Q: The target is 50S ribosomal protein L7ae from a Nitrososphaerota archaeon: MKMKNLEKIIKEAISSNKCKIGTRQVMGSIRGSKLIVLSNSLMSRNKSKILEEAKSAQVPMLNYDGNSVQLGRLCNKTFRISALSLRIGKDNEIQELLSEFGNK

The starting binder is a nanobody, numbered sequentially along its chain: QVQLQESGGGLVQAGGSLRLSCAASGNILDLLYMGWYRQAPGKEREFVAAIKLNGRSFYADSVKGRFTISRDNAKNTVYLQMNSLKPEDTAVYYCASQVVGYWGQGTQVTVSS

The two are predicted to dock like this:
């Protein structure tokens, strides 16, 4: 149920206006984020910048296995989303979500 | 590259205790936020506990009060003290780097009745 759990928390963040959408918005808001979601189409320079700040801020990052069109669709948007900051979620809920998407 | 090596697993009777260790090496930024996950046969991997650099920690509800995560930053080692073990705690336990989602090889914990 990996995609449904991610979709659920995204819908909650959007409906409560507790998210930032887009690479520029995410880059400016990492330290307030509970989870950062990146599409696989995000340019590597931008991904590296986000990753370094997320590591320093100890904010988890999820590499969504889809491009920006697919991530936009996951969020029920008609536009592409390359990066998303979720600003809600209890820490243990975020960790449970990551257990569903871990890459090994 | 992060390298994570778990140890300390084994067979223990219900009610018993084990202490798992995770020796970590690699880029220090990858080691700031660490955790433990577990996977029982036929089940999905689940969160157990996580710890930030300053020692702030978080637990799954199923282990709260029984398990304690800790870290020794001088040794880059994370520990999971597991007390009051139950048969349902039987699983492979994985150490993880939380930000990047990188996982170790795992250590088997088996709790017998």
């Amino acid at each position: 149920m990996k995609m449904k759990n991610l979709e659920k928390i995204i819908k909650e963040a959007i409906s409560s206006n507790k998210c930032k959408i887009g690479t520029r918005q995410v880059m400016g808001s990492i330290r307030g984020s509970k989870l950062i979601v990146l599409s696989n189409s995000l340019m590597s320079r931008n991904k590296s910048k986000i990753l370094e700040e997320a590591k320093s801020a100890q904010v988890p990052m999820l590499n969504y296995d889809g491009n920006s069109v697919q991530l936009g669709r996951l969020c029920n948007k008609t536009f592409r989303i390359s990066a998303l900051s979720l600003r809600i979620g209890k820490d243990n809920e975020i960790q449970e979500l990551l257990s569903e998407f871990g890459n090994k | 590259q992060v390298q994570l090596q778990e140890s300390g697993g084994g067979l223990v009777q219900a009610g018993g205790s084990l202490r798992l260790s995770c020796a970590a090496s690699g880029n220090i930024l990858d080691l700031l936020y660490m955790g433990w996950y577990r996977q029982a046969p036929g089940k999905e991997r689940e969160f157990v506990a996580a710890i930030k650099l300053n020692g702030r920690s978080f637990y799954a509800d199923s282990v709260k009060g029984r398990f304690t995560i800790s870290r020794d930053n001088a040794k880059n080692t994370v520990y999971l003290q597991m007390n009051s073990l139950k048969p349902e705690d039987t699983a492979v336990y994985y150490c993880a780097s939380q930000v990047v989602g990188y996982w170790g090889q795992g250590t088997q914990v088996t709790v017998s009745s």

A: All structures and changes in binding discussed here are computed predictions, with no measurement to confirm them.

Q: Would a mutant changing the binder's tyrosine 33 to leucine, asparagine 54 to aspartate and tyrosine 59 to serine bind better or worse than the starting design?

A: Far worse, by prediction, with no reliable bound arrangement. In the starting design, Tyr33 in CDR1 lies against the target's Gln58 and Pro60 and hydrogen-bonds to its Gln95. The other two, in CDR2, make little or no contact. Losing Tyr33 is a plausible cause, though this mutant can't separate the three. The starting design remains the incumbent.

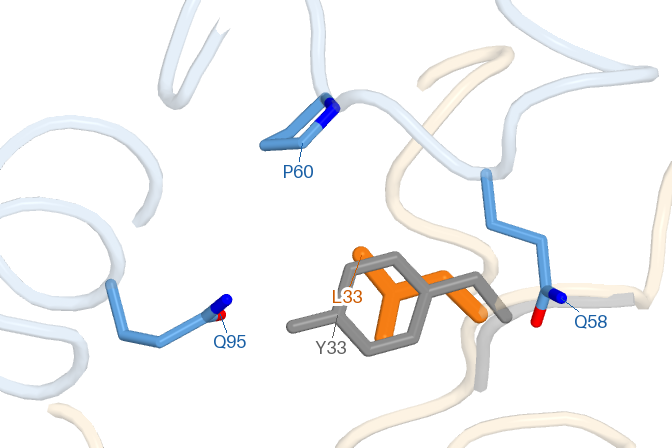
Tyrosine 33 to leucine, with the old side chain gray, the new one orange, and the target's Gln58, Pro60 and Gln95 blue. In every panel, a dashed line is a polar contact in that particular model; the text counts only contacts that most of the models share.

Q: Does binding rise after changing only tyrosine 33 to leucine?

A: No, it is predicted to fall sharply, again without a convincing complex. Leucine lacks both the broad ring and the hydroxyl, so it probably can't bridge the target's Pro60 and Gln95 in this setting.

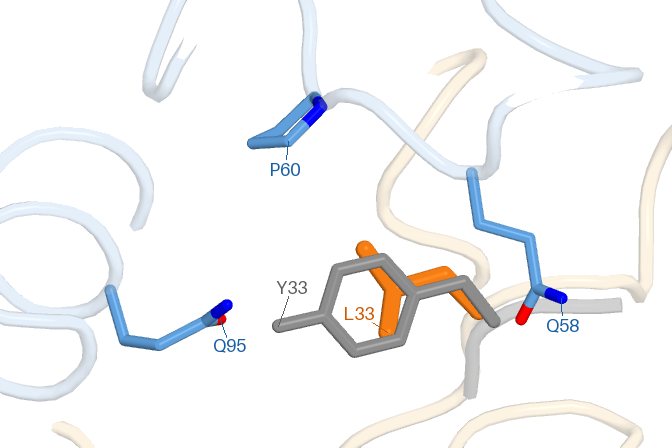
Tyrosine 33 to leucine beside the target's Gln58, Pro60 and Gln95.

Q: What's the likely effect of tyrosine 33 to arginine?

A: Likely a large loss in binding, and no dependable placement emerges. Arginine can donate hydrogen bonds, but its flexible, charged chain may be a poor substitute for a ring resting on the target's Pro60.

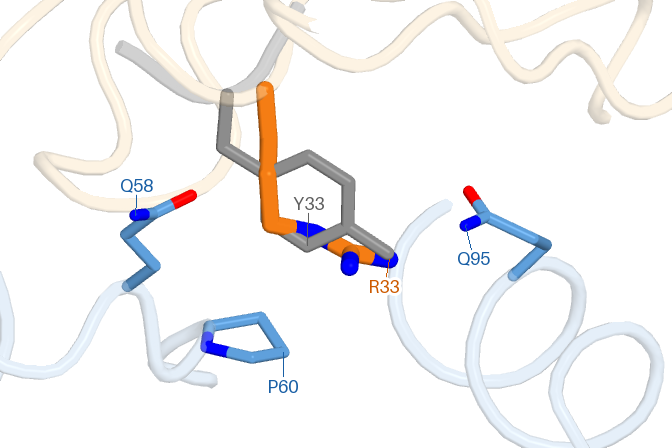
Tyrosine 33 to arginine near the target's Gln58, Pro60 and Gln95.

Q: Does combining aspartate 30 to proline, tyrosine 33 to arginine and valine 99 to proline affect binding?

A: It seems to: predicted binding weakens greatly, and the docking is uncertain. The binder's Asp30 forms a salt bridge with the target's Lys55, while Val99 in CDR3 pairs its backbone with the target's Met61. Proline has neither a charge nor a backbone NH to offer. Still, Arg33 alone causes a large loss, so the prolines' share is unknown.

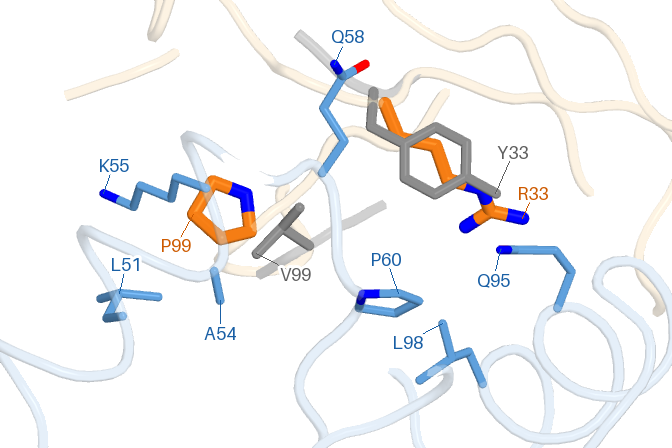
Valine 99 to proline and tyrosine 33 to arginine, overlaid on the earlier pose, with target residues including Lys55, Gln58 and Pro60.

Q: Is changing leucine 32 to phenylalanine, alanine 50 to threonine and lysine 52 to histidine neutral for binding?

A: No, it's predicted to be very detrimental, leaving no trustworthy bound position. In the incumbent, Leu32 rests on the target's Gln58, and Ala50 and Lys52 graze its Gln95 and Gln58, respectively. Two new rings might crowd Gln58, but no single change can be blamed.

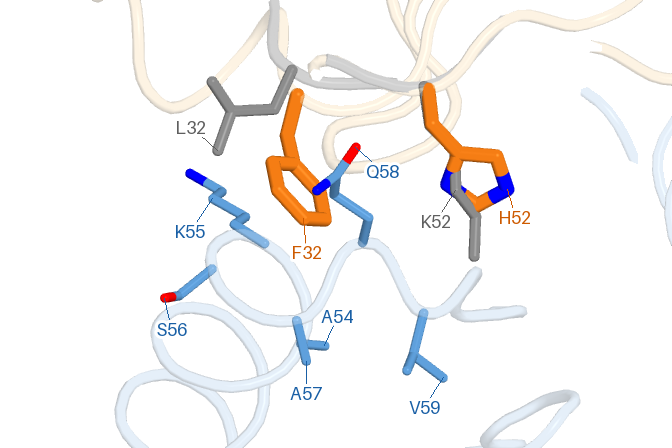
Leucine 32 to phenylalanine and lysine 52 to histidine, overlaid on the earlier pose, beside the target's Ala54 through Val59.

Q: Do leucine 32 to alanine, tyrosine 33 to leucine and asparagine 54 to aspartate together leave affinity intact?

A: No, predicted affinity actually increases, and this mutant becomes the incumbent. Ala32 still touches the target's Gln58, Leu33 keeps only Pro60, and Asp54 now brushes Gln58. The binder's Gln98 trades its hydrogen bond to the target's Gln95 for backbone pairing with Met61, and framework Arg45 bonds to the backbone of the target's Ser99.

Leu33 fares badly both alone and alongside Asp54 and Ser59, so its effect depends on its company. A smaller residue at 32 may let the loops settle differently, but that change isn't isolated.

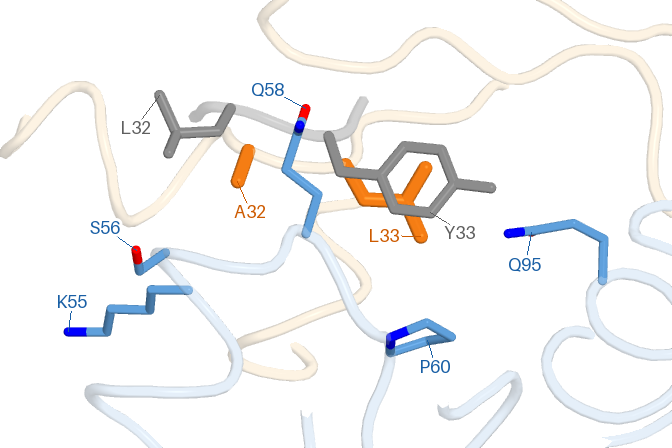
Tyrosine 33 to leucine and leucine 32 to alanine, with target residues including Lys55, Gln58, Pro60 and Gln95.

Q: Would an alanine 50 to threonine mutant bind better or worse than this incumbent?

A: Neither; the prediction is about the same, and Ala50 stays. Both side chains, in CDR2, sit against the target's Gln95, so there seems to be room for a slightly larger one. Gains and losses elsewhere may cancel.

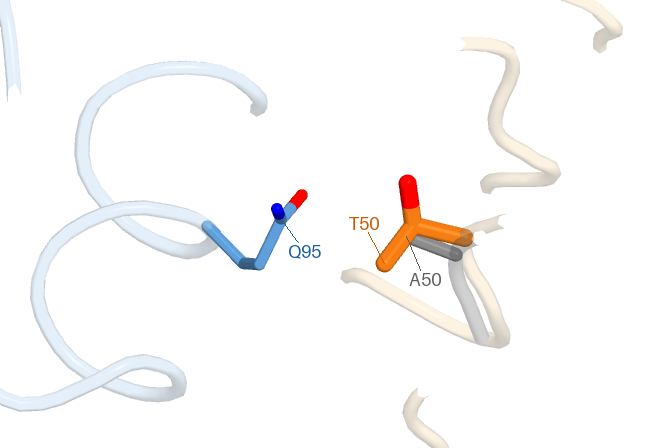
Alanine 50 to threonine beside the target's Gln95.

Q: Does binding rise after glutamine 98 to leucine?

A: No, it falls in the prediction. The binder's Gln98 lies against the target's Leu98 and pairs with the backbone of its Met61. Leucine loses both interactions and only skims the target's Pro60, Met61 and Gln95. The branched, nonpolar side chain may shift CDR3 away from that strand.

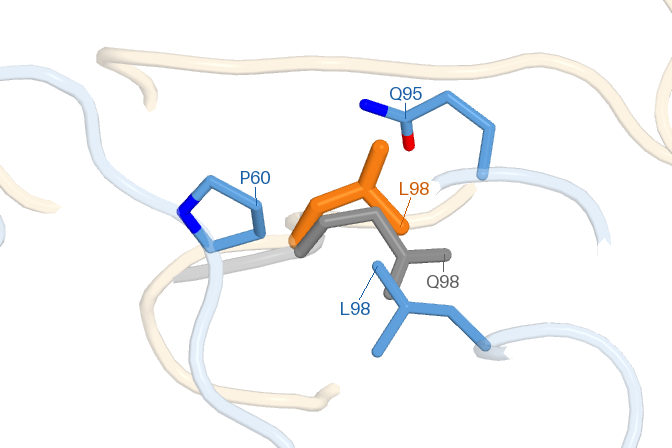
Glutamine 98 to leucine near the target's Pro60, Gln95 and Leu98.

Q: What's the likely effect of tyrosine 102 to serine?

A: Likely a gain in binding, and this mutant is the new incumbent. Neither residue at this CDR3 position makes lasting contact with the target, so any benefit is presumably indirect. Elsewhere, the binder's Ala32 now reaches the target's Lys55, and Asp54 gains a backbone hydrogen bond to its Gln58.

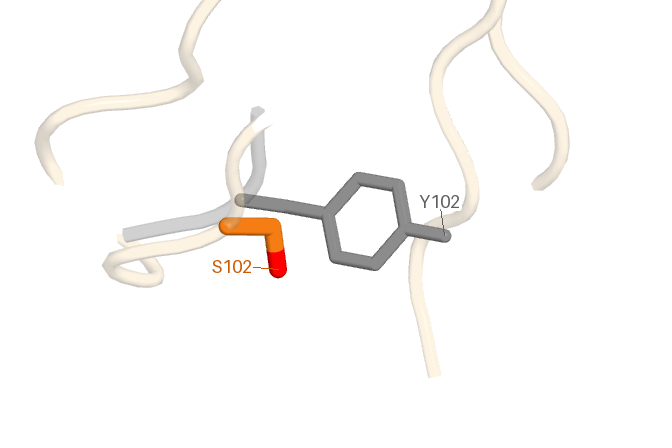
Tyrosine 102 to serine, with no target residue near enough to draw.

Q: Does lysine 52 to threonine affect binding?

A: It seems to: modelled binding weakens severely. Lys52 in CDR2 now lies against the target's Gln58, which threonine hardly reaches. The binder's Ala32 also leaves Gln58, and its Phe47 leaves the target's Glu96. Lysine's long, unbranched chain probably helps seat this loop.

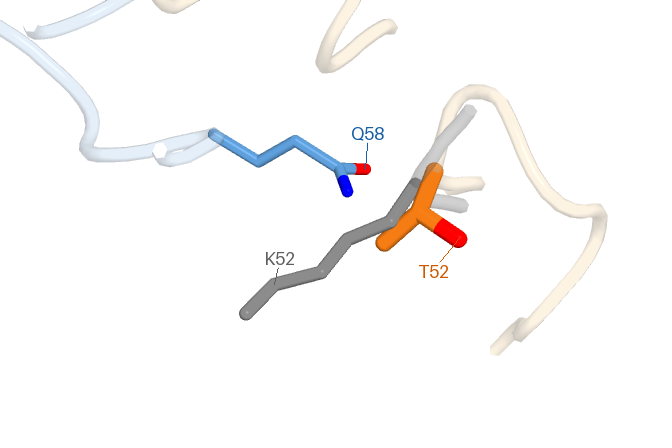
Lysine 52 to threonine beside the target's Gln58.

Q: Is valine 99 to isoleucine a neutral change?

A: No, it's predicted to be detrimental. The binder's Val99 fits against Ala54 and Lys55 on a target helix. Isoleucine keeps Lys55 but trades Ala54 for Gln58 and Val59, while the binder's Lys52 loses its contact with Gln58. The extra carbon may nudge neighboring loops out of place.

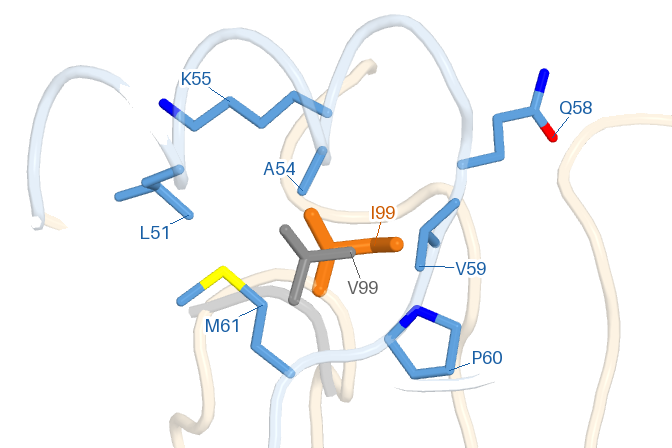
Valine 99 to isoleucine among target residues including Ala54, Lys55, Gln58 and Val59.

Q: Do leucine 29 to proline, alanine 32 to tyrosine and leucine 33 to phenylalanine leave affinity intact?

A: No, computed affinity drops steeply. Pro29 gives up leucine's contact with the target's Lys55. Tyr32 spreads onto the target's Ala54 and Val59, bonding to the latter's backbone, and Phe33 stays on Pro60. The binder's Val100 gains backbone bonds to the target's strand, but Arg45 and Phe47 lose bonds to its Ser99 and Glu96. A bulkier CDR1 may tilt the binder, though the three changes can't be disentangled.

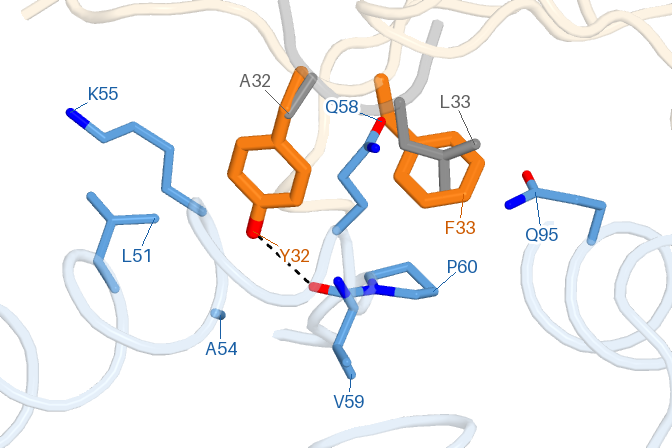
Alanine 32 to tyrosine and leucine 33 to phenylalanine, with target residues including Ala54, Lys55, Val59 and Pro60.

Q: Would a leucine 33 to valine mutant bind better or worse than the incumbent?

A: Neither; it's expected to bind about the same, so Leu33 stays. Valine touches the target's Gln58 instead of Pro60, and the binder's residues 52 to 54 add contacts with Gln58, perhaps in compensation. Phe47 loses its bond to the target's Glu96 here too, so that loss alone probably doesn't explain the weaker mutants.

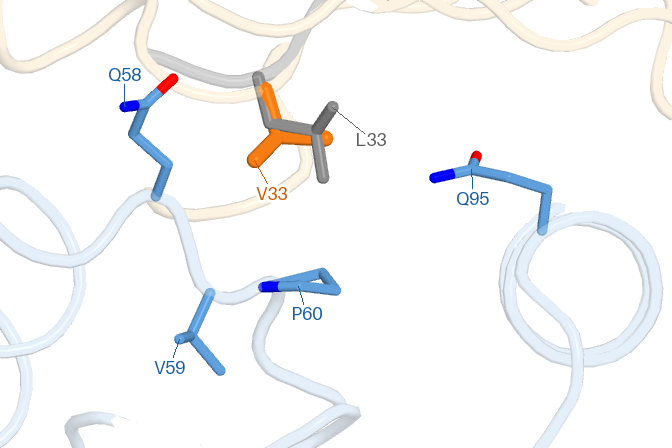
Leucine 33 to valine near the target's Gln58, Val59, Pro60 and Gln95.

Q: Does binding rise after leucine 53 to methionine?

A: No, a large fall is predicted. Both residues hydrogen-bond to the target's Gln58 through their backbone, so the local contact doesn't explain it. The binder's Ala32 and Phe47 lose contacts, suggesting that leucine may help hold CDR2 and its neighbors in shape.

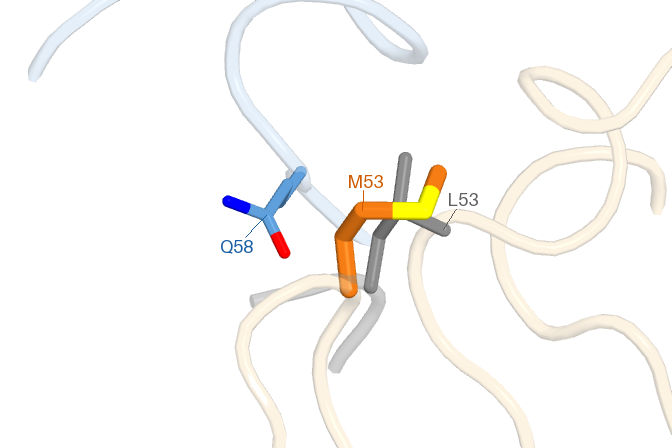
Leucine 53 to methionine beside the target's Gln58.

Q: What's the likely effect of leucine 33 to methionine, leucine 53 to arginine and valine 99 to isoleucine?

A: Likely a large loss in binding. Met33 extends from the target's Pro60 to Gln58 and Val59, Arg53 adds a bond to the backbone of its Lys55, and Ile99 also reaches Val59. However, the binder's Ala50 and Tyr59 let go of the target's Gln95 and Asn92. Added bulk on one side may loosen the other. Ile99 is unfavorable alone, but the others' shares are unknown.

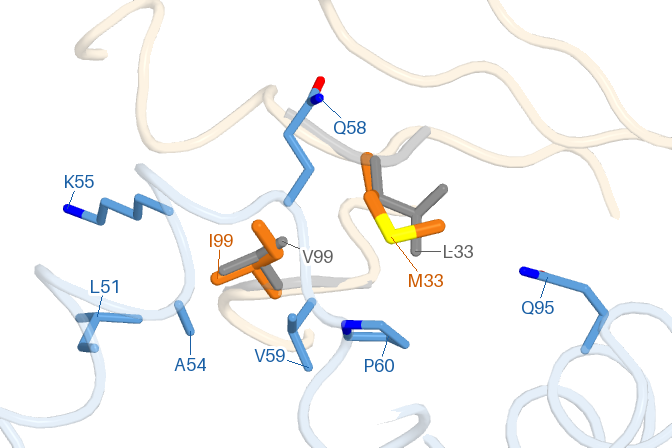
Valine 99 to isoleucine and leucine 33 to methionine, with target residues including Ala54, Lys55, Val59 and Pro60.

Q: Does changing aspartate 54 back to asparagine affect binding?

A: It seems to: predicted binding weakens. The binder's Asp54 hydrogen-bonds to the target's Gln58 through both side chain and backbone, whereas asparagine keeps no stable contact. A carboxylate is probably the stronger acceptor for glutamine's amide, so Asp54 appears to contribute in its own right.

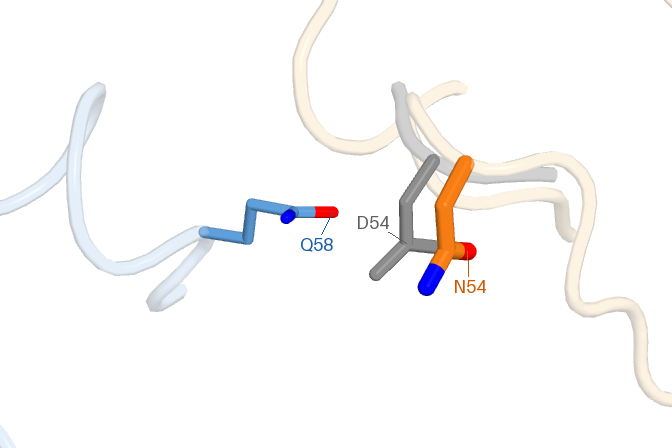
Aspartate 54 to asparagine beside the target's Gln58.

Q: Is lysine 52 to isoleucine neutral?

A: No, it's predicted to be highly detrimental. The binder docks differently, with Ile52 on the target's Pro60 instead of Gln58. Like threonine, isoleucine is shorter than lysine, uncharged and branched near the backbone, and any of these could matter.

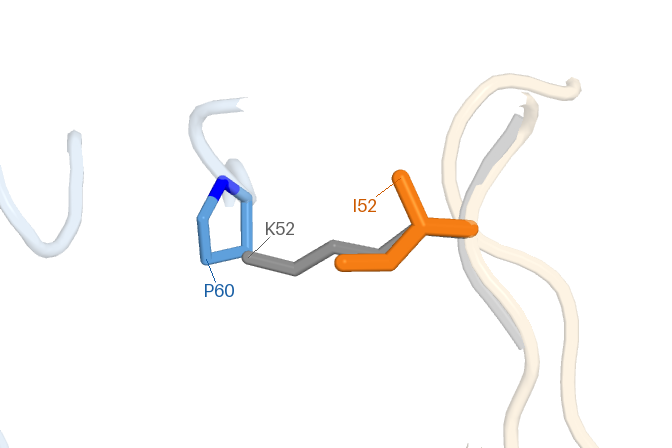
Lysine 52 to isoleucine near the target's Pro60, with the old binder overlaid on the new pose.

Q: Does leucine 33 to glutamine leave affinity intact?

A: No, modelled affinity drops heavily. Glutamine only grazes the target's Gln58, Pro60 and Gln95, and the binder's Arg45 and Phe47 lose bonds to the target's Ser99 and Glu96. Since valine is tolerated, this spot seems to prefer a compact nonpolar side chain in this design.

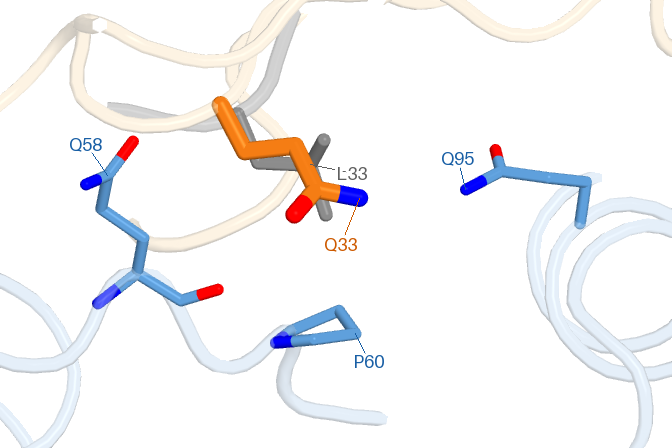
Leucine 33 to glutamine near the target's Gln58, Pro60 and Gln95.

Q: Which design is best overall?

A: The one carrying leucine 32 to alanine, tyrosine 33 to leucine, asparagine 54 to aspartate and tyrosine 102 to serine. It is predicted to bind far better than the start, with moderate confidence in its interface.

Its sequence is: QVQLQESGGGLVQAGGSLRLSCAASGNILDLALMGWYRQAPGKEREFVAAIKLDGRSFYADSVKGRFTISRDNAKNTVYLQMNSLKPEDTAVYYCASQVVGSWGQGTQVTVSS

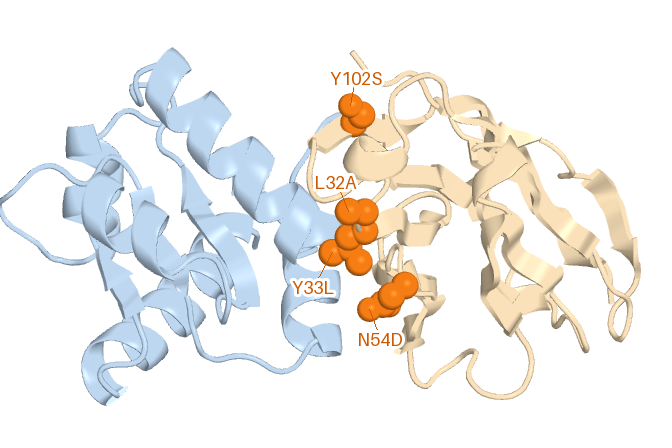
The final complex, with the target pale blue, the binder pale orange and the changed side chains as orange spheres.

Q: What does this target want from a binder?

A: The predictions favor surrounding the target's loop residue Gln58 with the binder's small Ala32, long Lys52, Leu53 backbone and hydrogen-bonding Asp54. Beside Pro60, they favor leucine or valine at binder position 33, though leucine is favored only in company with Ala32 and Asp54. In CDR3, they favor Gln98 pairing with the target's Met61, a compact Val99 against its Ala54 and Lys55, and serine at 102.

The binder's Leu29 and Asp30 also hold the target's Lys55. Its Tyr37, Arg45, Phe47, Ala50, Phe58 and Tyr59 line the target helix from Asp91 to Ser99, although most of these are not varied.

The predictions disfavor short branched residues at binder position 52, methionine at 53, asparagine at 54, leucine at 98, isoleucine at 99, and arginine or glutamine at 33. Combinations that add bulk around the target's Gln58 loop also fare poorly, even when they create new contacts.